Engineer: The target is an Arc-like DNA binding domain-containing protein from Acinetobacter: MNQRDPQYKLRWSEELRDKIAQSAKEHNRSMNADIVARLEQSFDAQNHDEIIGKIPTENLMMELSYRFKGFTIAVMEKQDDKKSP

The starting minibinder has 92 residues: SDADYHISIVFEAKKNGGFNLVLANPELGLERTVDLQKYSPEEIIKIAAEFGFKKKDVENLLEVMASPGMAILVRSVLKSLGDRPLVLVANQ

Predicted structure:
Amino acid sequence: MNQRDPQYKLRWSEELRDKIAQSAKEHNRSMNADIVARLEQSFDAQNHDEIIGKIPTENLMMELSYRFKGFTIAVMEKQDDKKSP
Amino acid sequence: SDADYHISIVFEAKKNGGFNLVLANPELGLERTVDLQKYSPEEIIKIAAEFGFKKKDVENLLEVMASPGMAILVRSVLKSLGDRPLVLVANQ
């Protein structure tokens, strides 16, 4: 354990503790490492999902088109009636 | 005409959080899937050159895909497209 890292005494349900204990076992890491990893992942995923999910897909594709120089972005229509029996 | 069959890259999202690029040149009958996590940029550039992609365009693509947040953006687009592929068609 890195003694320079800040410490915080966490209060949590037994159910949550058991879930984290199982997750730590599955990932071959300590409960502390599993908690930290999940908190970091949660902040990354939630922030990016919230922001990106509010942007229309068309705007995201325009951004990709601008960034991928030398390419034109195309979306193939899913074959709906004749070719998808 | 020969230009009717464009060379292209299709993005495939992997379950583990990475991407495959499916490179295609229909005129040459070539198709190859390249795992962005397993191949170096230099290897990808060499493979793409065999398909006819311009080196500068592939270098830019790889630089963009390495930038912060771009993987999440591309995965969001793929999720919104459902079964429809996201295709980059090379400008020639």

Where do they meet?

Analyst: The binder's fourth strand pairs with the target's strand around Thr72 and Ala74. Its third helix lies along the target's helical stretch from His48 to Arg67, while its first strand and second helix help cover target Phe68 and Phe71. All structures and binding changes here are computed predictions, not laboratory measurements.

Engineer: What happens with binder Arg84 to Met and Ala90 to Met?

Analyst: Predicted affinity is about the same, so the starting design stays. Loop residue 84 shifts from target Val75 to Met76, and Met90 only grazes target Phe71, where alanine sits snugly.

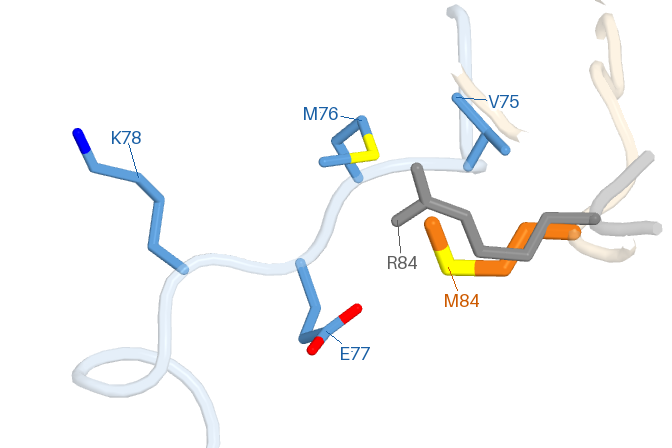
Arg84 to Met, with the old side chain gray, the new one orange, and target Val75 to Lys78 blue. Here and below, any dashes link polar atoms that lie close in one sampled model; the discussion ignores those that don't recur across predictions.

Engineer: And Leu86 to Glu?

Analyst: It is predicted to bind far worse and is dropped. Leu86, on the pairing strand, lies near target Met61, Leu64 and Ile73. The variant cannot be placed reliably, but a charge is plausibly costly in such greasy surroundings.

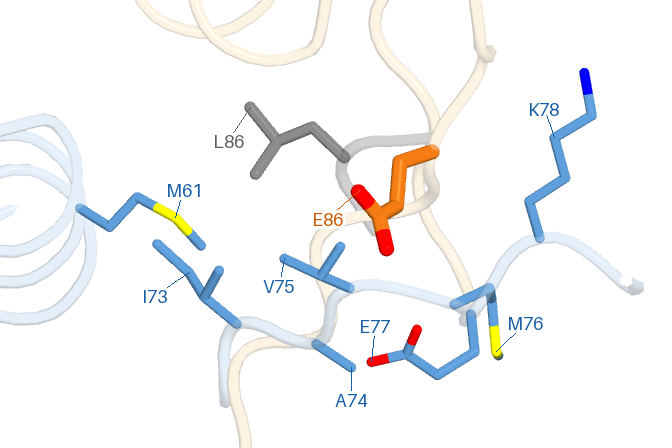
Leu86 to Glu, overlaid on the earlier pose near target Met61, Ile73 and Ala74.

Engineer: What about Gly69 to Ile?

Analyst: Predicted affinity increases, making this the best design so far. Glycine has no steady partner, whereas isoleucine rests against target His48. Replacing a flexible glycine may also steady the third helix.

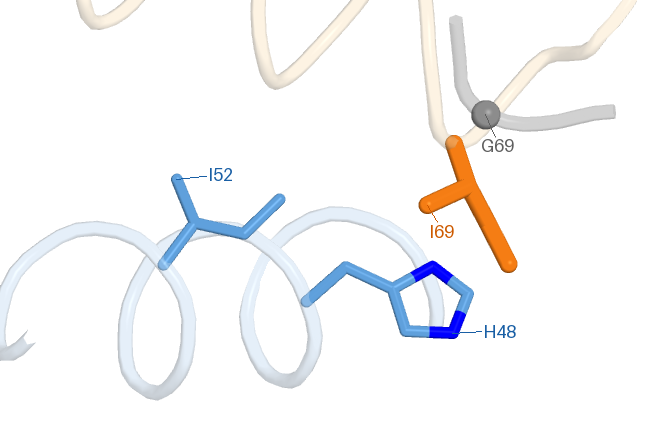
Gly69 to Ile beside target His48 and Ile52.

Engineer: Building on that, Asp57 to Trp?

Analyst: Predicted affinity hardly moves, so Asp57 stays. This second-helix position already meets target Gly70 and Phe71, and the large ring adds Lys69 without evident benefit.

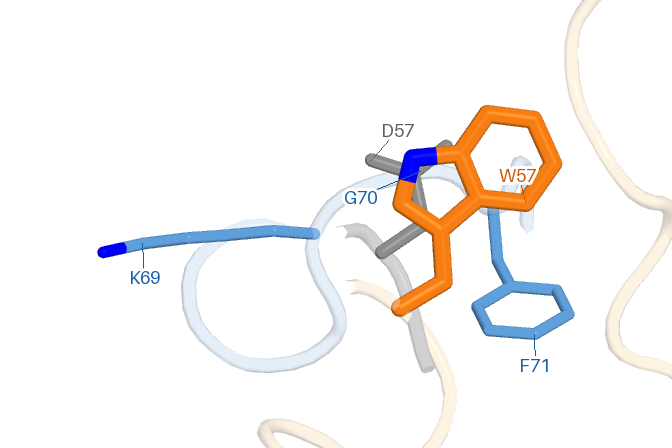
Asp57 to Trp with target Lys69, Gly70 and Phe71.

Engineer: How about Ile69 to Asn with Ile72 to Gln?

Analyst: Predicted affinity is lower, and both isoleucines stay. Asn69 still meets target His48, while Gln72 keeps target Ile52 and trades His48 for Asp49. Losing hydrophobic surface on this helix may hurt, though neither mutation can be blamed alone.

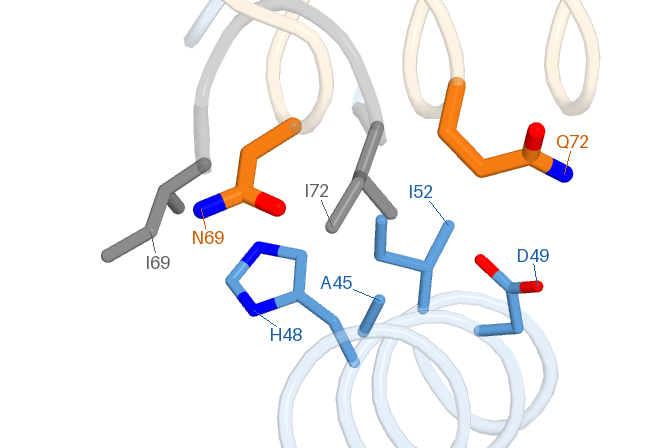
Ile69 to Asn and Ile72 to Gln near target His48, Asp49 and Ile52.

Engineer: Leu61 to Lys together with Leu73 to Phe?

Analyst: Predicted affinity decreases sharply, so neither is kept. Binder Leu61 covers target Phe68 and Phe71, and Leu73 meets target Leu60 and Leu64. A buried charge or a crowding ring could be responsible, but the variant has no trustworthy pose to check.

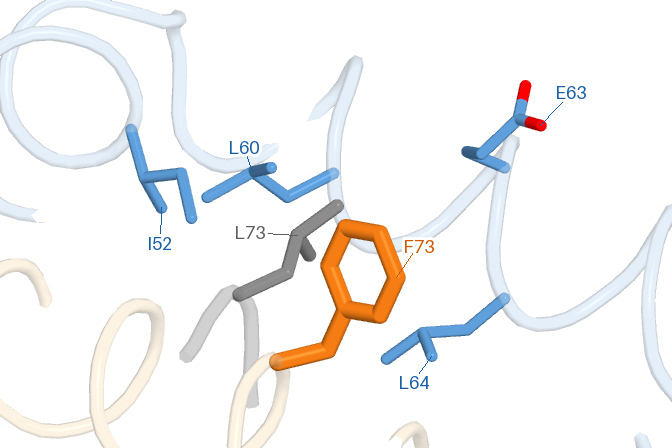
Leu73 to Phe among target Ile52, Leu60, Glu63 and Leu64.

Engineer: What does Val77 to Ala do?

Analyst: The design is predicted to bind worse, so Val77 stays. From the third helix, valine reaches target Leu60, Met61 and Leu64. Alanine reaches only Leu60, probably leaving this hydrophobic patch underfilled.

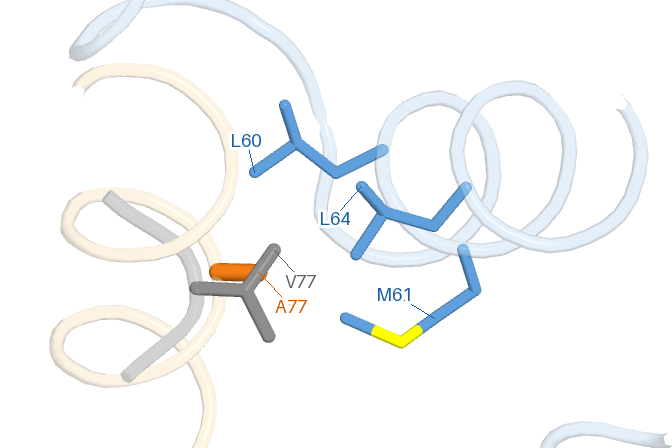
Val77 to Ala facing target Leu60, Met61 and Leu64.

Engineer: And Val74 to Leu?

Analyst: There is no clear change in predicted affinity, and valine remains. Though longer, leucine makes less contact with target Leu64. Elsewhere, binder Pro85 gains a backbone hydrogen bond with target Met76.

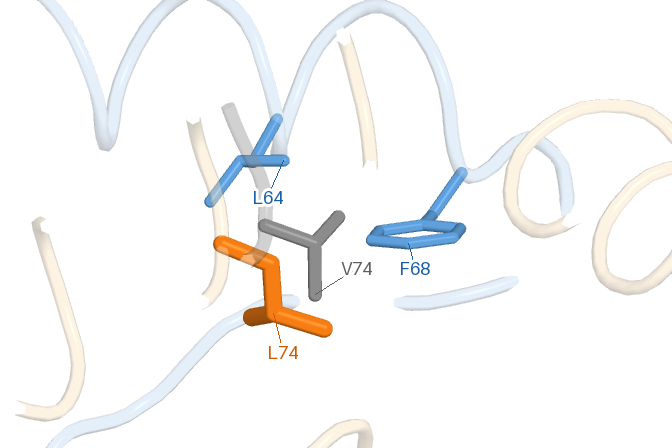
Val74 to Leu near target Leu64 and Phe68.

Engineer: What about Ile72 to Ala plus Pro85 to Asp?

Analyst: Predicted affinity is higher, and both join Ile69 in the best design so far. Ala72 largely withdraws from target His48 and Ile52, while Asp85 forms a backbone hydrogen bond with target Met76, which proline only leans against. Unlike proline, aspartate has a backbone NH, which may help strand pairing, but the two mutations' effects cannot be separated.

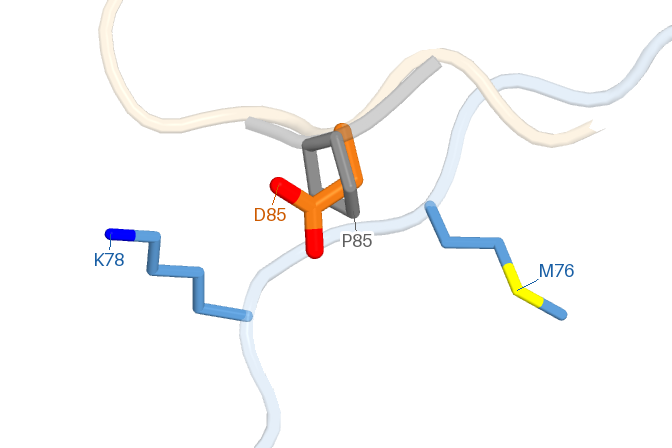
Pro85 to Asp beside target Met76 and Lys78.

Engineer: From there, Ser76 to Phe?

Analyst: Predicted affinity stays level, so serine is retained. The ring settles against target Ile52, Gly53 and Leu60, a surface serine scarcely reaches. However, binder Ser80 loses its hydrogen bond to target Thr57, perhaps cancelling the gain.

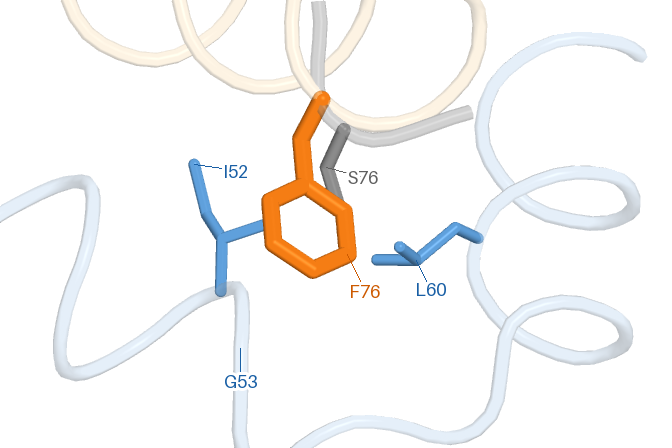
Ser76 to Phe with target Ile52, Gly53 and Leu60.

Engineer: Leu61 to Val and Asn91 to Gln?

Analyst: This design is predicted to bind about equally well and is set aside. Val61 keeps a hydrophobic side chain on target Phe68 and also meets Phe71. Gln91, just past the pairing strand, preserves hydrogen bonds with target Gly70 and Thr72.

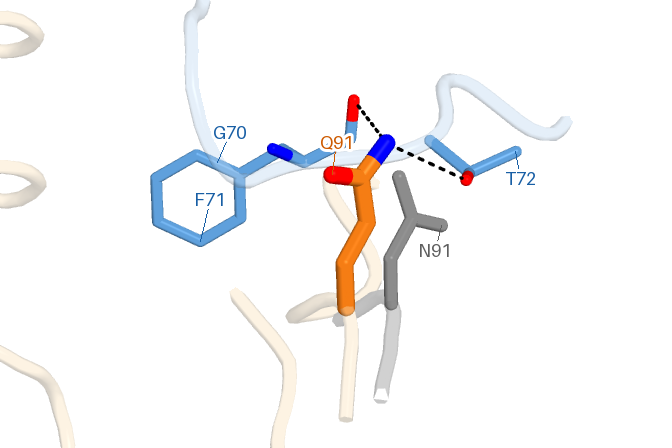
Asn91 to Gln alongside target Gly70, Phe71 and Thr72.

Engineer: How do Phe53 to His and Asp83 to Leu fare?

Analyst: Predicted affinity decreases, and both loop mutations are dropped. Histidine loses most of phenylalanine's contact with target Phe71, while residue 83 goes from skimming target Lys78 to skimming Val75. Weaker aromatic packing is a plausible cause, though the pair does not isolate it.

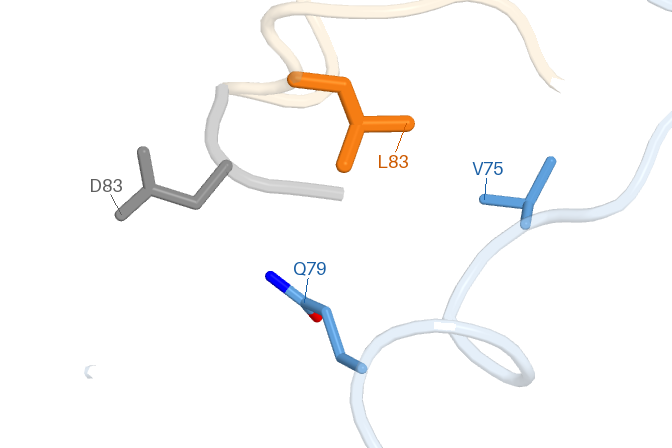
Asp83 to Leu near target Val75 and Gln79.

Engineer: And Asp83 to Asn with Arg84 to Lys?

Analyst: Predicted affinity is essentially unchanged, so neither carries forward. Asn83 remains at the fringe of target Lys78, and lysine, long and positive like arginine, keeps the contacts with target Val75 and Glu77.

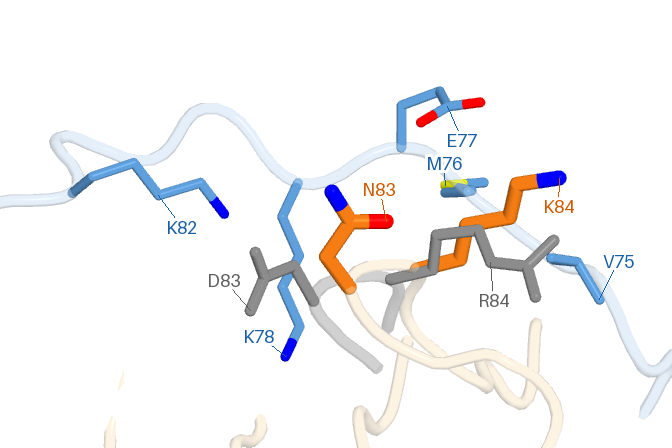
Asp83 to Asn and Arg84 to Lys with target Val75, Glu77 and Lys78.

Engineer: What about Leu81 to Tyr?

Analyst: Predicted binding is similar, and leucine stays. Tyrosine keeps this helix position's contact with target Val75 and adds Thr57 and Met61. The contacts do not explain why that brings no gain.

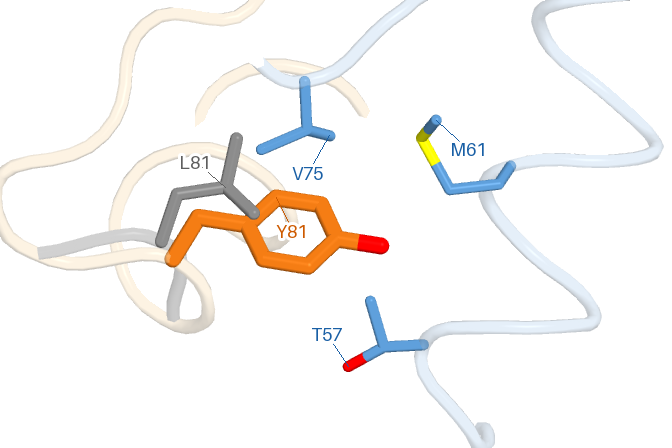
Leu81 to Tyr among target Thr57, Met61 and Val75.

Engineer: Asp85 to Glu?

Analyst: Predicted affinity holds steady, so Asp85 remains. The longer acid lies against target Lys78 and makes the same backbone bond with target Met76.

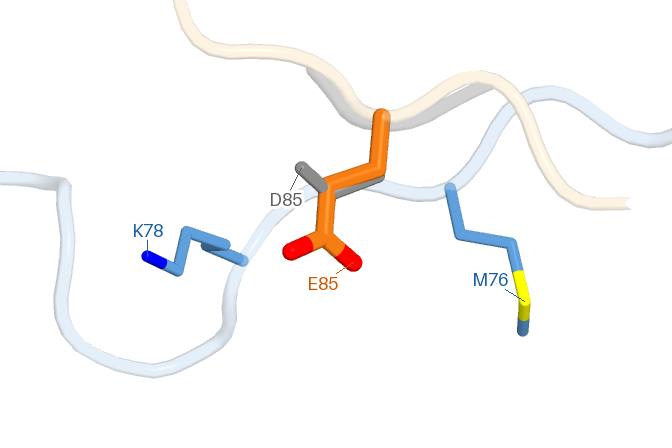
Asp85 to Glu beside target Met76 and Lys78.

Engineer: And Ile9 to Met with Asp85 to Arg?

Analyst: The pair makes little difference to predicted affinity and is not kept. Met9, on the first strand, covers target Phe71 as isoleucine does. Arg85 retains the backbone bond with target Met76, and the result suggests that charge matters little there.

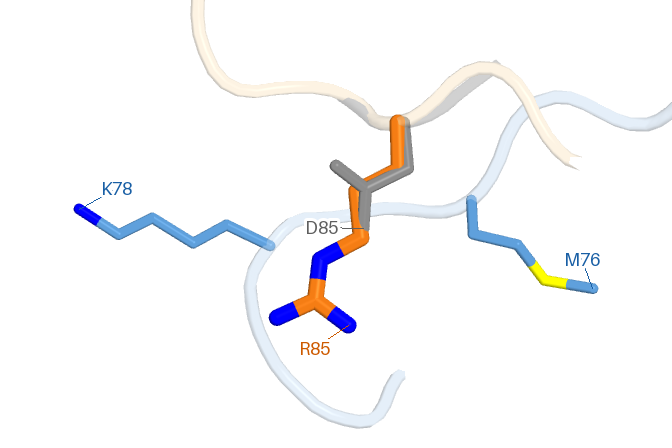
Asp85 to Arg near target Met76 and Lys78.

Engineer: What does Leu73 to Ala do?

Analyst: The design is predicted to bind better and becomes the best design so far. Leucine presses on target Ile52 and Leu60, which alanine only brushes, while binder Ala72 now rests on target Ile52. A smaller side chain may let the helix seat more comfortably, though the contacts alone do not establish that.

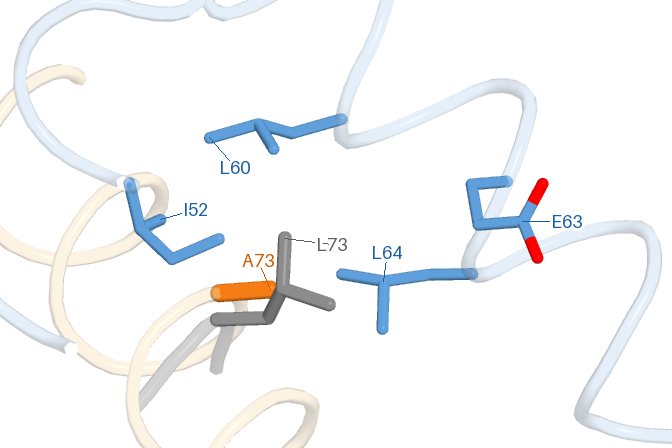
Leu73 to Ala facing target Ile52, Leu60, Glu63 and Leu64.

Engineer: And Asp85 to Leu?

Analyst: Predicted affinity is much the same, so aspartate stays. In this design Asp85 has a salt bridge with target Lys78. Leucine replaces it with simple packing and keeps the backbone bond to target Met76, so the bridge appears dispensable.

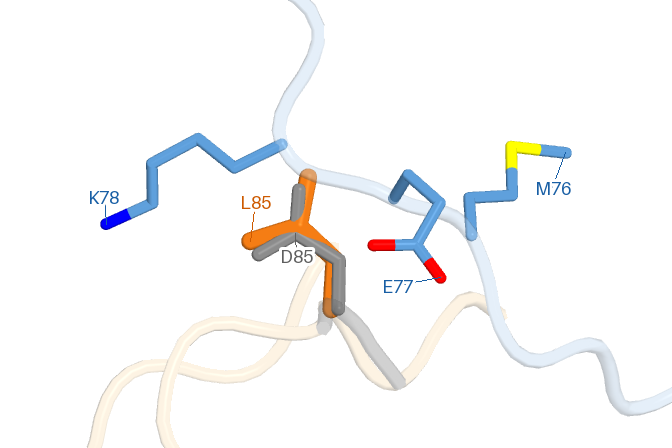
Asp85 to Leu with target Met76, Glu77 and Lys78.

Engineer: Which design is best overall?

Analyst: The one carrying Gly69 to Ile, Ile72 to Ala, Leu73 to Ala and Pro85 to Asp. Its predicted affinity is far higher than the starting design's, and its interface is modelled with confidence: SDADYHISIVFEAKKNGGFNLVLANPELGLERTVDLQKYSPEEIIKIAAEFGFKKKDVENLLEVMASPIMAAAVRSVLKSLGDRDLVLVANQ

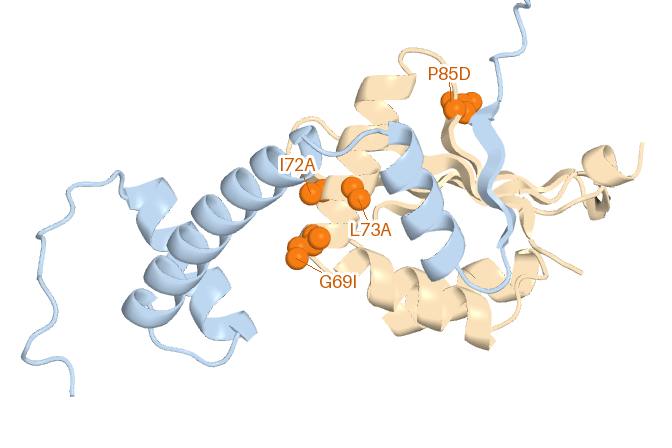
The whole complex, with the target pale blue, the binder pale orange and side chains that differ from the start as orange spheres.

Engineer: So what does this target want from a binder?

Analyst: The predictions favor backbone pairing from binder positions 85, 87, 89 and 91 to target Met76, Ala74, Thr72 and Gly70. Position 85 accepts acidic, basic or hydrophobic side chains with that pairing intact. Beside the strand, they favor hydrophobic cover for target Phe68 and Phe71, supplied by binder Ile9, Phe11, Phe53, Leu61 and Leu88.

On the binder's third helix, the preferred size depends on position: isoleucine at 69 against target His48, a small alanine at 73, and valine over alanine at 77 against target Leu60 and Met61. Alanine also fits at 72.

The predictions argue against glutamate at binder position 86. Less certainly, because they come in pairs, they disfavor lysine at 61 with phenylalanine at 73, polar amides at 69 and 72, and histidine at 53 with leucine at 83. Large rings at 57, 76 or 81 add contact without raising predicted affinity.